# A helical minibinder at the strand surface of a lipocalin-like protein

The starting design is a 63-residue minibinder that lays its first and third helices across the strands of a lipocalin-like domain-containing protein from Reichenbachiella. All structures and changes in binding described here are computed, not measured.

Target sequence: MKKLNSKVKYTVLGLIAILVAVSMSSCDDETELEVKLFIEGTWNATSVTGGVSDDDGDGVSGTDEDPDWSITFNDDSYTVDGDAIIEGNGSYTVDGDKITLDPENGSPTSWKVEDINADYMRASYTDEGDDGSATIEIEFDKQ

Starting binder sequence: KIIIILIMSKFKDGIENNPDDIEEAIKLLKEILSEYSDELPPAFILVLKFFIKILERKLKKSQ

Predicted complex (target, then binder):
Amino acid sequence: MKKLNSKVKYTVLGLIAILVAVSMSSCDDETELEVKLFIEGTWNATSVTGGVSDDDGDGVSGTDEDPDWSITFNDDSYTVDGDAIIEGNGSYTVDGDKITLDPENGSPTSWKVEDINADYMRASYTDEGDDGSATIEIEFDKQ
Amino acid sequence: KIIIILIMSKFKDGIENNPDDIEEAIKLLKEILSEYSDELPPAFILVLKFFIKILERKLKKSQ
């Protein structure tokens, strides 16, 4: 049987708890604030990339560099104008680096915000299946 | 796995500017959606719909 020093064990556990609390407060709040700071307004889609791949990394993808649609975020709701791949209109929430879109007619989707500032956003939505994955990535310019 | 293989076979085997090949790819993608929509995760549905959209746009430009 191993003999453990109980004072060292409790000291290590206490340090881990402090580190976890600091990390949670620092990372999630900053990312969420950036999304909330910039997300409101109208975003013109400038690029849509979609692809599928299998577990071996083989796959196909395509890019539309001239999408003709926009999405507008206002308070707790969003609207879509044009022929978008995103179903809308509906409500949205922000949780960390994720924007969840909950359309009036359709199922919610959760988009990871990969990059956002006053003029630009890039977001992606990925699902894993039994045999591989599918990803949509969209770039936007702010109107 | 077989759905990804079917998609790859159409996109990798010469779907370029030939309207007949584009129409065949659109038909295949629509058949996959019709038969498997309840079994596919949502991002797969979005990607398939996205592929159909860009192929239909390309088909219109070729006419």
């Amino acid at each position: 049987m191993k003999k453990l020093n109980s004072k060292v064990k409790y000291t290590v556990l206490g340090l881990i708890a402090i580190l976890v609390a600091v990390s949670m407060s620092s990372c999630d709040d900053e990312t969420e604030l950036e999304v909330k700071l910039f997300i409101e307004g109208t975003w013109n889609a400038t690029s849509v990339t979609g692809g599928v791949s299998d577990d071996d990394g083989d796959g196909v993808s395509g890019t539309d560099e001239d999408p003709d649609w926009s999405i507008t975020f206002n308070d707790d709701s969003y609207t879509v104008d044009g022929d978008a791949i995103i179903e809308g209109n509906g409500s949205y929430t922000v949780d960390g680096d994720k924007i969840t879109l909950d359309p009036e007619n359709g199922s919610p989707t959760s988009w990871k915000v990969e990059d956002i500032n006053a003029d630009y956003m890039r977001a992606s939505y990925t699902d894993e299946g039994d045999d591989g994955s599918a990803t949509i990535e969209i770039e936007f310019d702010k109107q | 796995k077989i759905i990804i293989i079917l998609i790859m076979s159409k996109f990798k085997d010469g779907i370029e500017n030939n309207p007949d090949d584009i129409e065949e790819a659109i038909k295949l993608l629509k058949e996959i959606l019709s038969e498997y929509s309840d079994e596919l995760p949502p991002a797969f549905i979005l990607v398939l719909k996205f592929f159909i959209k860009i192929l239909e746009r390309k088909l219109k430009k070729s006419q």

On helix 3, binder Ala43, Phe44, Val47 and Phe50 cover a largely nonpolar surface that includes target Gly50, Val52, Tyr125, Ala134 and Ile136. Further along, binder Lys53 and Arg57 form salt bridges with target Asp83 and Asp64. Helix 1 follows the aspartate-rich target segment from Val52 to Val60. Each mutant is made from the best design so far, called the incumbent.

## The nonpolar face of helix 3 and its neighbours

Against the incumbent, the K1R+A43F+F50I mutant loses on predicted affinity. Binder Arg1 behaves like the lysine, but Phe43 shifts toward target Thr109 and Trp111, giving up alanine's backbone hydrogen bond to Asp127. Binder Ile50 no longer reaches target Thr49 or Gly62 through Asp64. Either helix 3 mutation could be responsible.

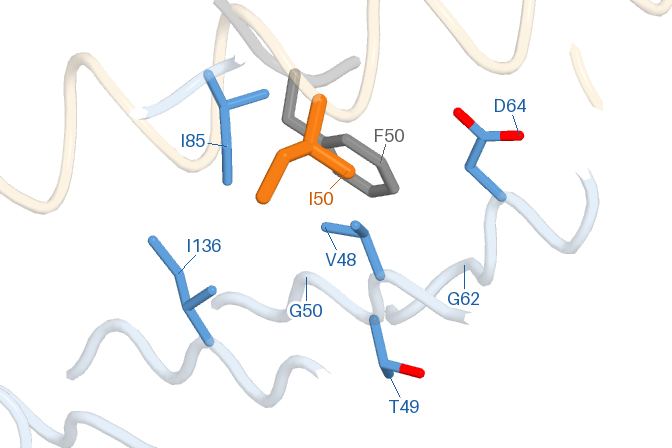
F50I is shown with the old side chain in gray, the new one in orange, and target residues, including Val48, Gly50, Ile85 and Ile136, in blue. In every panel, a dashed line is a polar contact in that particular model; a bond that most other predictions lack is treated as absent in the text.

In the I7V+F11Y+F44L mutant, the modelled interaction with the target is roughly preserved, and the incumbent stays. Binder Val7 only grazes target Val52, and Leu44 keeps just Ala134 of the phenylalanine's partners, while binder Tyr11 adds target Gly62. Binder Ile4 and Met8 now touch target Val52, which may compensate for the smaller side chains.

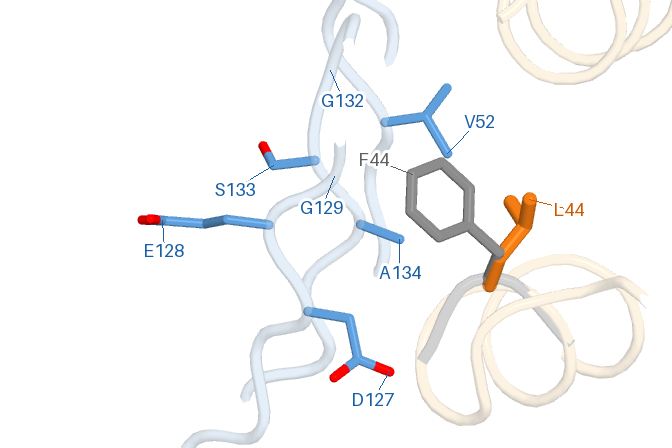
F44L is shown beside target Val52, Ser133 and Ala134.

K12I+F44N+F51L on the binder sends predicted binding far below the incumbent's. The mutant cannot be placed reliably, so its contacts are unknown. The two phenylalanines cover target Val52, Ala134 and Val60 in the incumbent, and making one polar while shrinking the other plausibly removes too much hydrophobic surface.

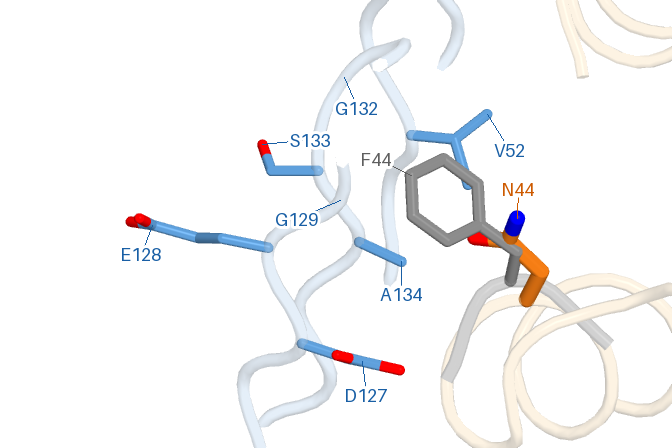
The site of F44N is shown with target Val52, Ser133 and Ala134.

The next mutant modelled is I4V+P41L, and it appears to enhance binding. The shorter binder Val4 keeps target Asp54 and Asp131 but releases Ser53 and Gly132, the latter now met by binder Phe44. In the loop before helix 3, binder Leu41 rests on target Asp127 as proline does. These small shifts do not clearly explain the gain. Both mutations are carried forward.

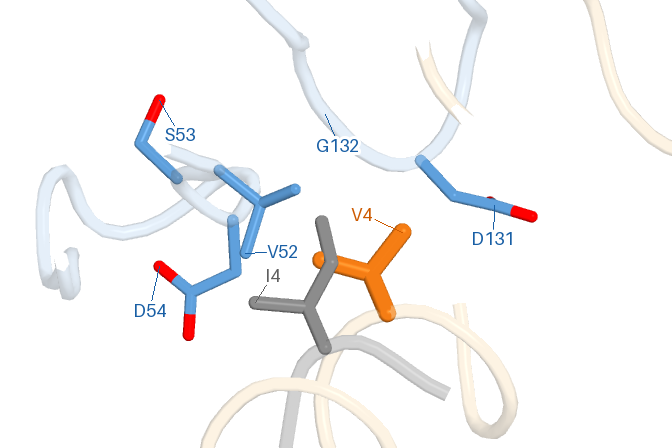
I4V is shown with target Ser53, Asp54, Asp131 and Gly132.

Introducing A43M+V47H+F50Y brings a steep decline in predicted binding, with no dependable bound arrangement. In the incumbent, binder Ala43 and Val47 sit close against the target's strands, the valine on Gly51, Val52 and Ile136. All three replacements are larger and two add polar groups, so crowding and poorly satisfied hydrogen bonds are both plausible causes.

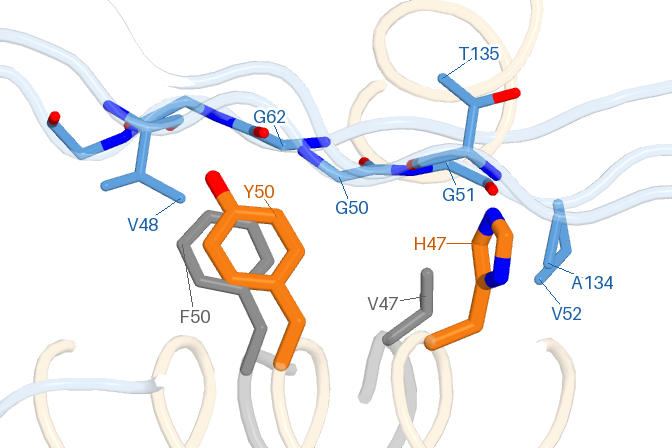
F50Y+V47H is laid onto the earlier design's pose, near target Val48, Gly50, Gly51, Val52 and Asp64.

The computed interaction between the target and the L46F+K49R+F50L mutant benefits greatly. Binder Phe46 retains leucine's contacts with target Trp111, Tyr125 and Ile136 and extends to Ile85, Ile86 and Thr109. Binder Arg49 keeps the salt bridge to target Glu87 and also lies against Ile85, hydrogen bonding to its backbone. Binder Leu50 covers less than phenylalanine, retaining only target Val48 through Gly50. The new ring probably fills the aromatic and aliphatic patch better, though no mutation is tested alone. This mutant becomes the incumbent.

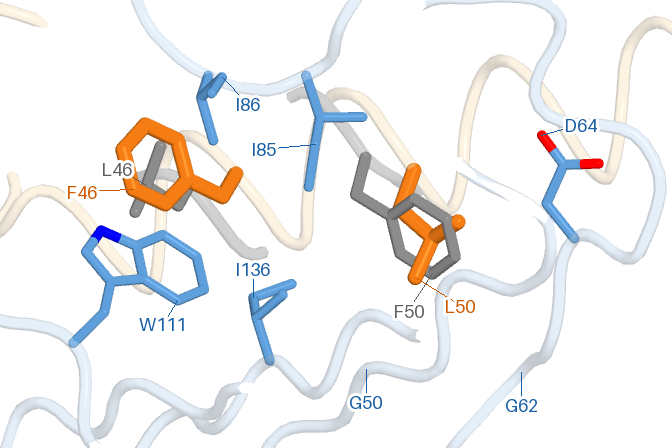
F50L+L46F is shown with target Gly50, Ile85, Ile86, Trp111 and Ile136.

Against this incumbent, the K12M+A43L mutant loses heavily on predicted affinity. Binder Met12 touches target Val60 as lysine does. Binder Leu43 reaches additional target residues, including Thr135 and Ile136, but forfeits the backbone hydrogen bond to Asp127, as Phe43 does. A larger side chain may prop the helix away from the strand, so that wider contact comes with a poorer fit.

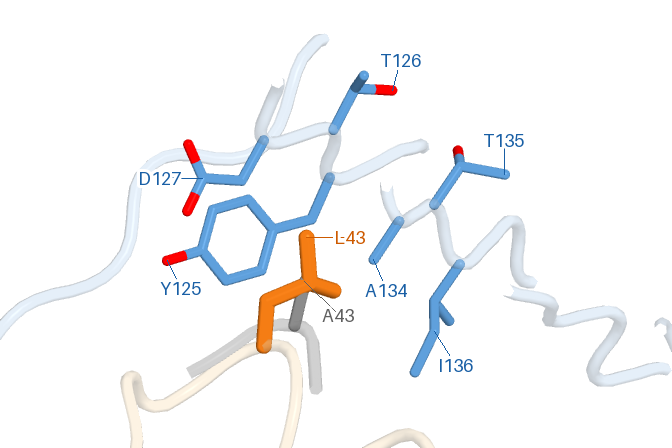
A43L is shown among target Tyr125, Asp127, Ala134 and Ile136.

## Helix 1, the acidic edge and the central strands

In the I5K+M8I+L28G mutant, the predicted interaction is strengthened. Whereas binder Ile5 has no consistent partner, Lys5 forms salt bridges with target Asp54 and Asp56. Binder Ile8 adds target Val52, Ser53 and Asp58 to methionine's footprint, and binder Lys12 now pairs with that same Asp58. Position 28, on helix 2, makes no lasting target contact before or after. Charge complementarity and broader packing are the likely contributors, and all three mutations pass into the new incumbent.

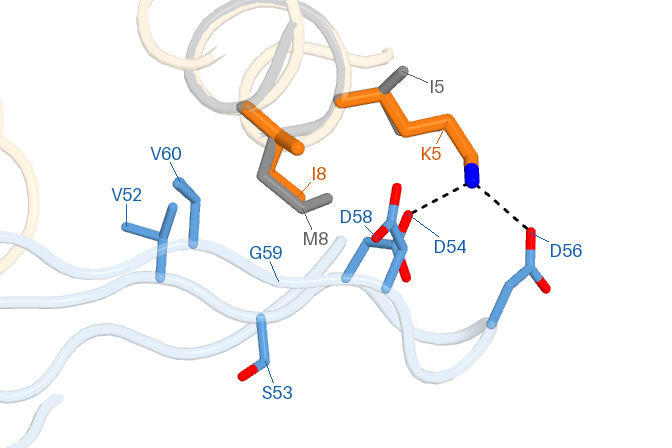
M8I+I5K is shown along target Val52, Asp54, Asp56, Asp58 and Val60.

With F11D+L41F+F46W on the binder, computed binding is sharply down from the incumbent. Binder Asp11 loses target Gly62 and brings negative charge toward an acidic region. Binder Trp46 gains a hydrogen bond to the target Ile85 backbone but leaves Ile86, while binder Phe41 spreads from target Asp127 to Glu128 and Gly129. The added charge or the bulkier indole could account for the loss.

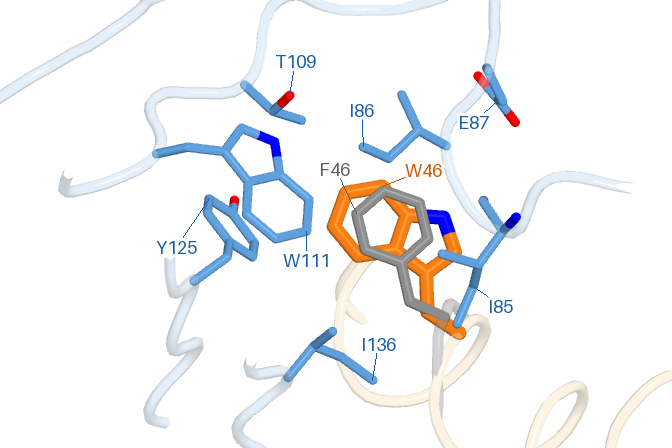
F46W is shown with target Ile85, Ile86, Trp111 and Tyr125.

Modelled next is I3Y+K5R+V47Y, which appears to impair binding severely. Binder Tyr3 lacks isoleucine's backbone hydrogen bond to target Asp131, and binder Arg5 holds target Asp56 but not Asp54. Binder Tyr47 stays over target Gly50 through Val52 yet loses Ile136. Glycines allow a helix to approach closely, which may suit valine better than a large ring.

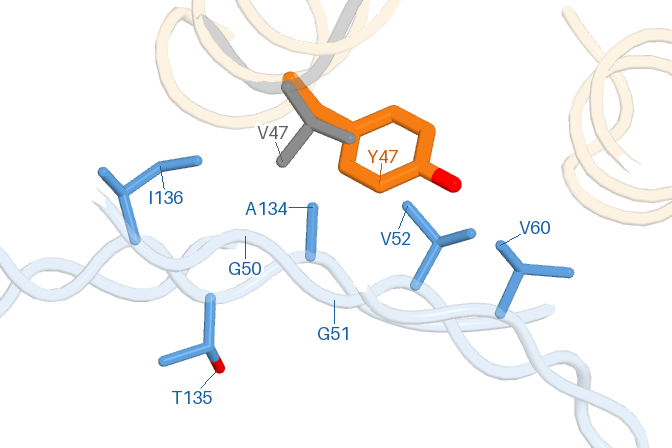
V47Y is shown over target Gly50, Gly51, Val52 and Ile136.

Introducing K5I+R49N+I54V produces a large decline in expected binding. Binder Ile5 cannot form lysine's salt bridges to target Asp54 and Asp56. Binder Asn49 loses arginine's links to target Glu87 and the Ile85 backbone, and binder Val54 largely withdraws from target Gly62 and Thr63. Removing positive charge from two acidic sites is the likeliest explanation.

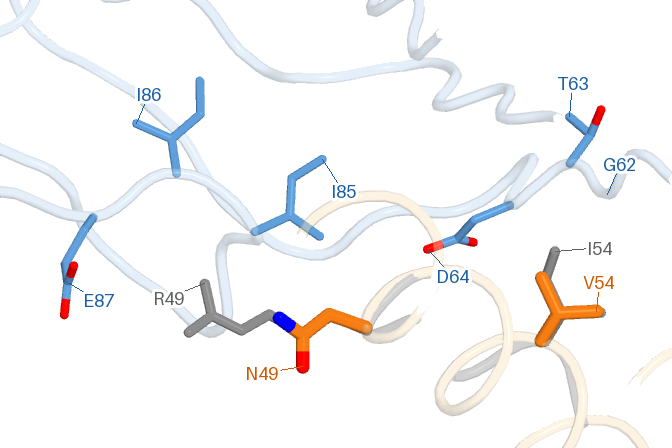
I54V+R49N is shown with target Gly62, Thr63, Ile85 and Glu87.

## Around target Asp127 and Val60

The predicted interaction between the target and the K12L+L41F+K53A mutant is essentially unaffected. Binder Leu12 keeps target Val60 without the salt bridge to Asp58, and binder Ala53 drops the hydrogen bond to the target Asp83 backbone. Binder Phe41 again adds target Glu128 and Gly129. Either these lysines contribute little or the ring offsets their removal. The incumbent is retained.

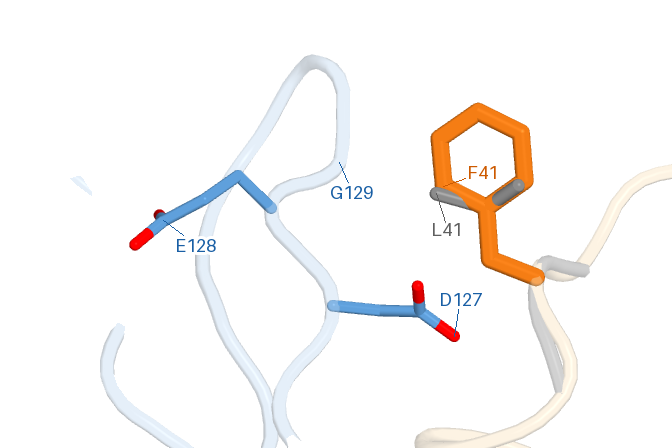
L41F is shown beside target Asp127, Glu128 and Gly129.

Against the incumbent, the L41F+F44M+R49E mutant loses by a wide margin on computed affinity. Binder Phe41 repeats its contacts from the preceding tie, while Met44 keeps target Val52 and Ala134 but releases Gly129, Gly132 and Ser133. Binder Glu49 loses the bonds to target Ile85 and Glu87. Since an earlier mutant tolerates leucine at position 44, the charge reversal is the stronger suspect.

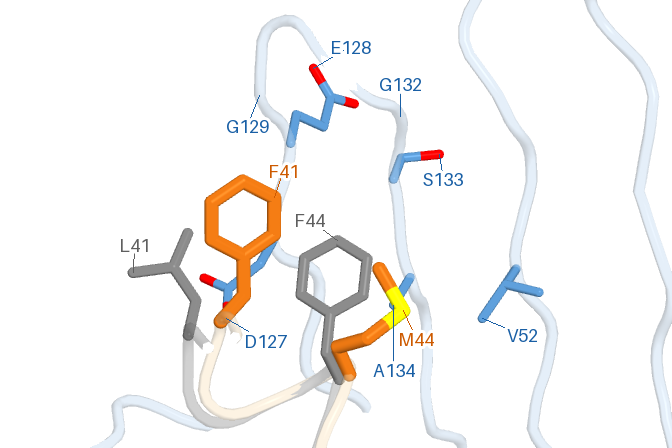
F44M+L41F is shown with target Val52, Asp127, Gly129 and Ala134.

In the I2E+K5R+A43E mutant, the modelled interaction is greatly weakened. Binder Glu43 loses alanine's backbone hydrogen bond and places a carboxylate near target Asp127 and Asp130, where repulsion is likely. Binder Arg5 touches target Asp54 without lysine's salt bridges, which may add to the cost. Binder position 2 has little target contact in either form.

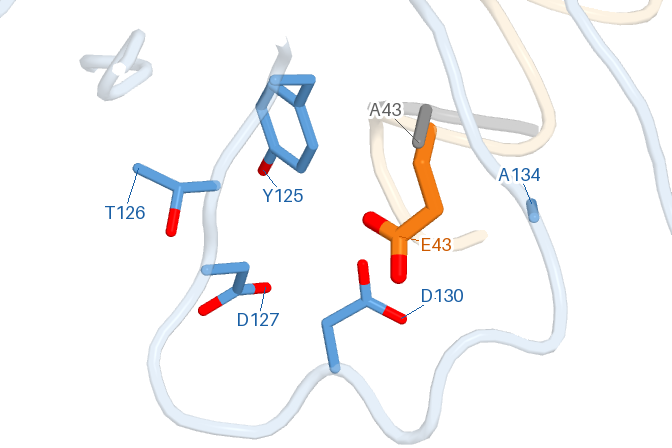
A43E is shown near target Tyr125, Asp127, Asp130 and Ala134.

K12H+P42N+F51T on the binder leaves predicted binding far below the incumbent's. Binder Asn42 keeps proline's contact with target Thr109 and adds hydrogen bonds to Ser107 and Asp127. However, binder Thr51 loses the ring's hold on target Val60 and Ser61, and binder His12 lacks the salt bridge to target Asp58. The lost packing, and perhaps the loss of proline's rigidity at the start of the helix, may outweigh the new bonds.

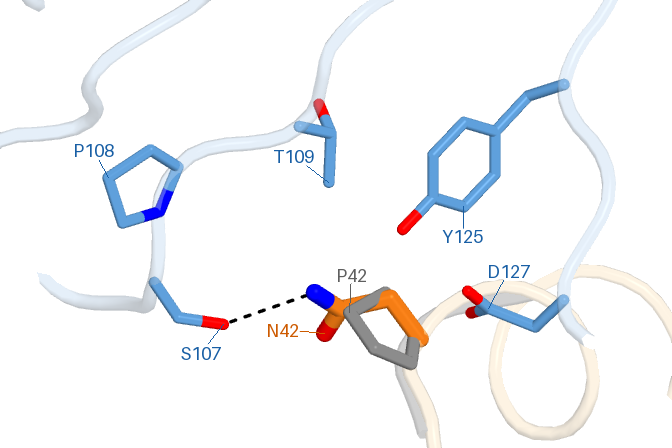
P42N is shown with target Ser107, Thr109, Tyr125 and Asp127.

When V4M+I8L+F51M is modelled, it appears to impair binding. Binder Met4 gains target Gly132 but loses Asp131, including the backbone hydrogen bond. Binder Leu8 misses target Val52 and Ser53, and binder Met51 only brushes the target Val60 on which phenylalanine rests. All three remain hydrophobic, which suggests that side-chain shape matters here.

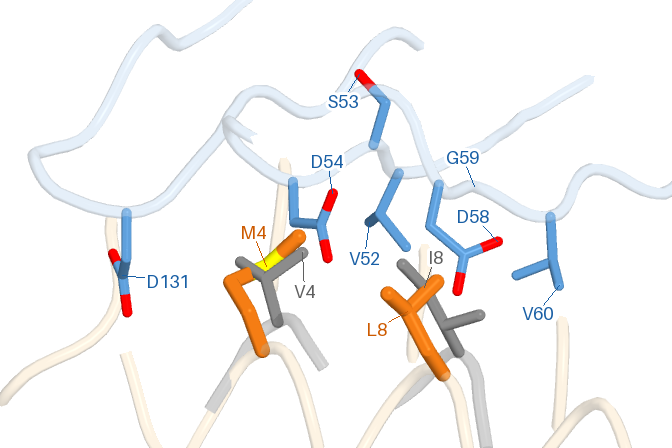
I8L+V4M is shown with target Val52, Ser53, Asp54 and Asp131.

## The interface as a whole

The best design overall carries I4V+I5K+M8I+L28G+P41L+L46F+K49R+F50L. It is predicted to bind far better than the starting design, and its interface is modelled with confidence.

Final binder sequence: KIIVKLIISKFKDGIENNPDDIEEAIKGLKEILSEYSDELLPAFIFVLRLFIKILERKLKKSQ

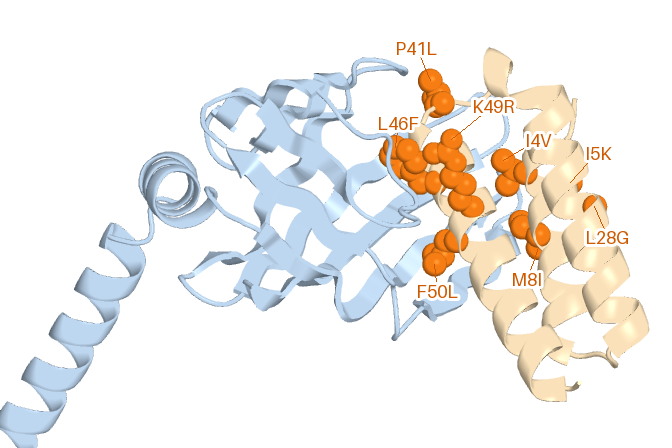
The final complex is shown with the target in pale blue, the binder in pale orange and the side chains that differ from the start as orange spheres.

Because every mutant combines mutations, the preferences of single positions remain inferences. The predictions favor a closely fitted hydrophobic face on helix 3: Phe46 against target Ile85, Trp111 and Tyr125, accompanied by Leu50, with compact Val47 over the target's glycines and Phe51 on target Val60. Binder position 43 seems to need a small residue, since only alanine is seen to keep the backbone hydrogen bond to target Asp127. On helix 1, the predictions favor branched Val4 and Ile8 beside target Val52.

Around this core, they favor positive charge, particularly binder Lys5 at target Asp54 and Asp56, and binder Arg49 at target Glu87 and the Ile85 backbone. Binder positions 12, 41 and 53 appear more permissive, and position 44 may accept leucine as well as phenylalanine. The predictions argue against added bulk at binder positions 43 and 47, removal of the ring at 51, replacement of Lys5 even by arginine, and acidic side chains at 11, 43 or 49, which face an already acidic target.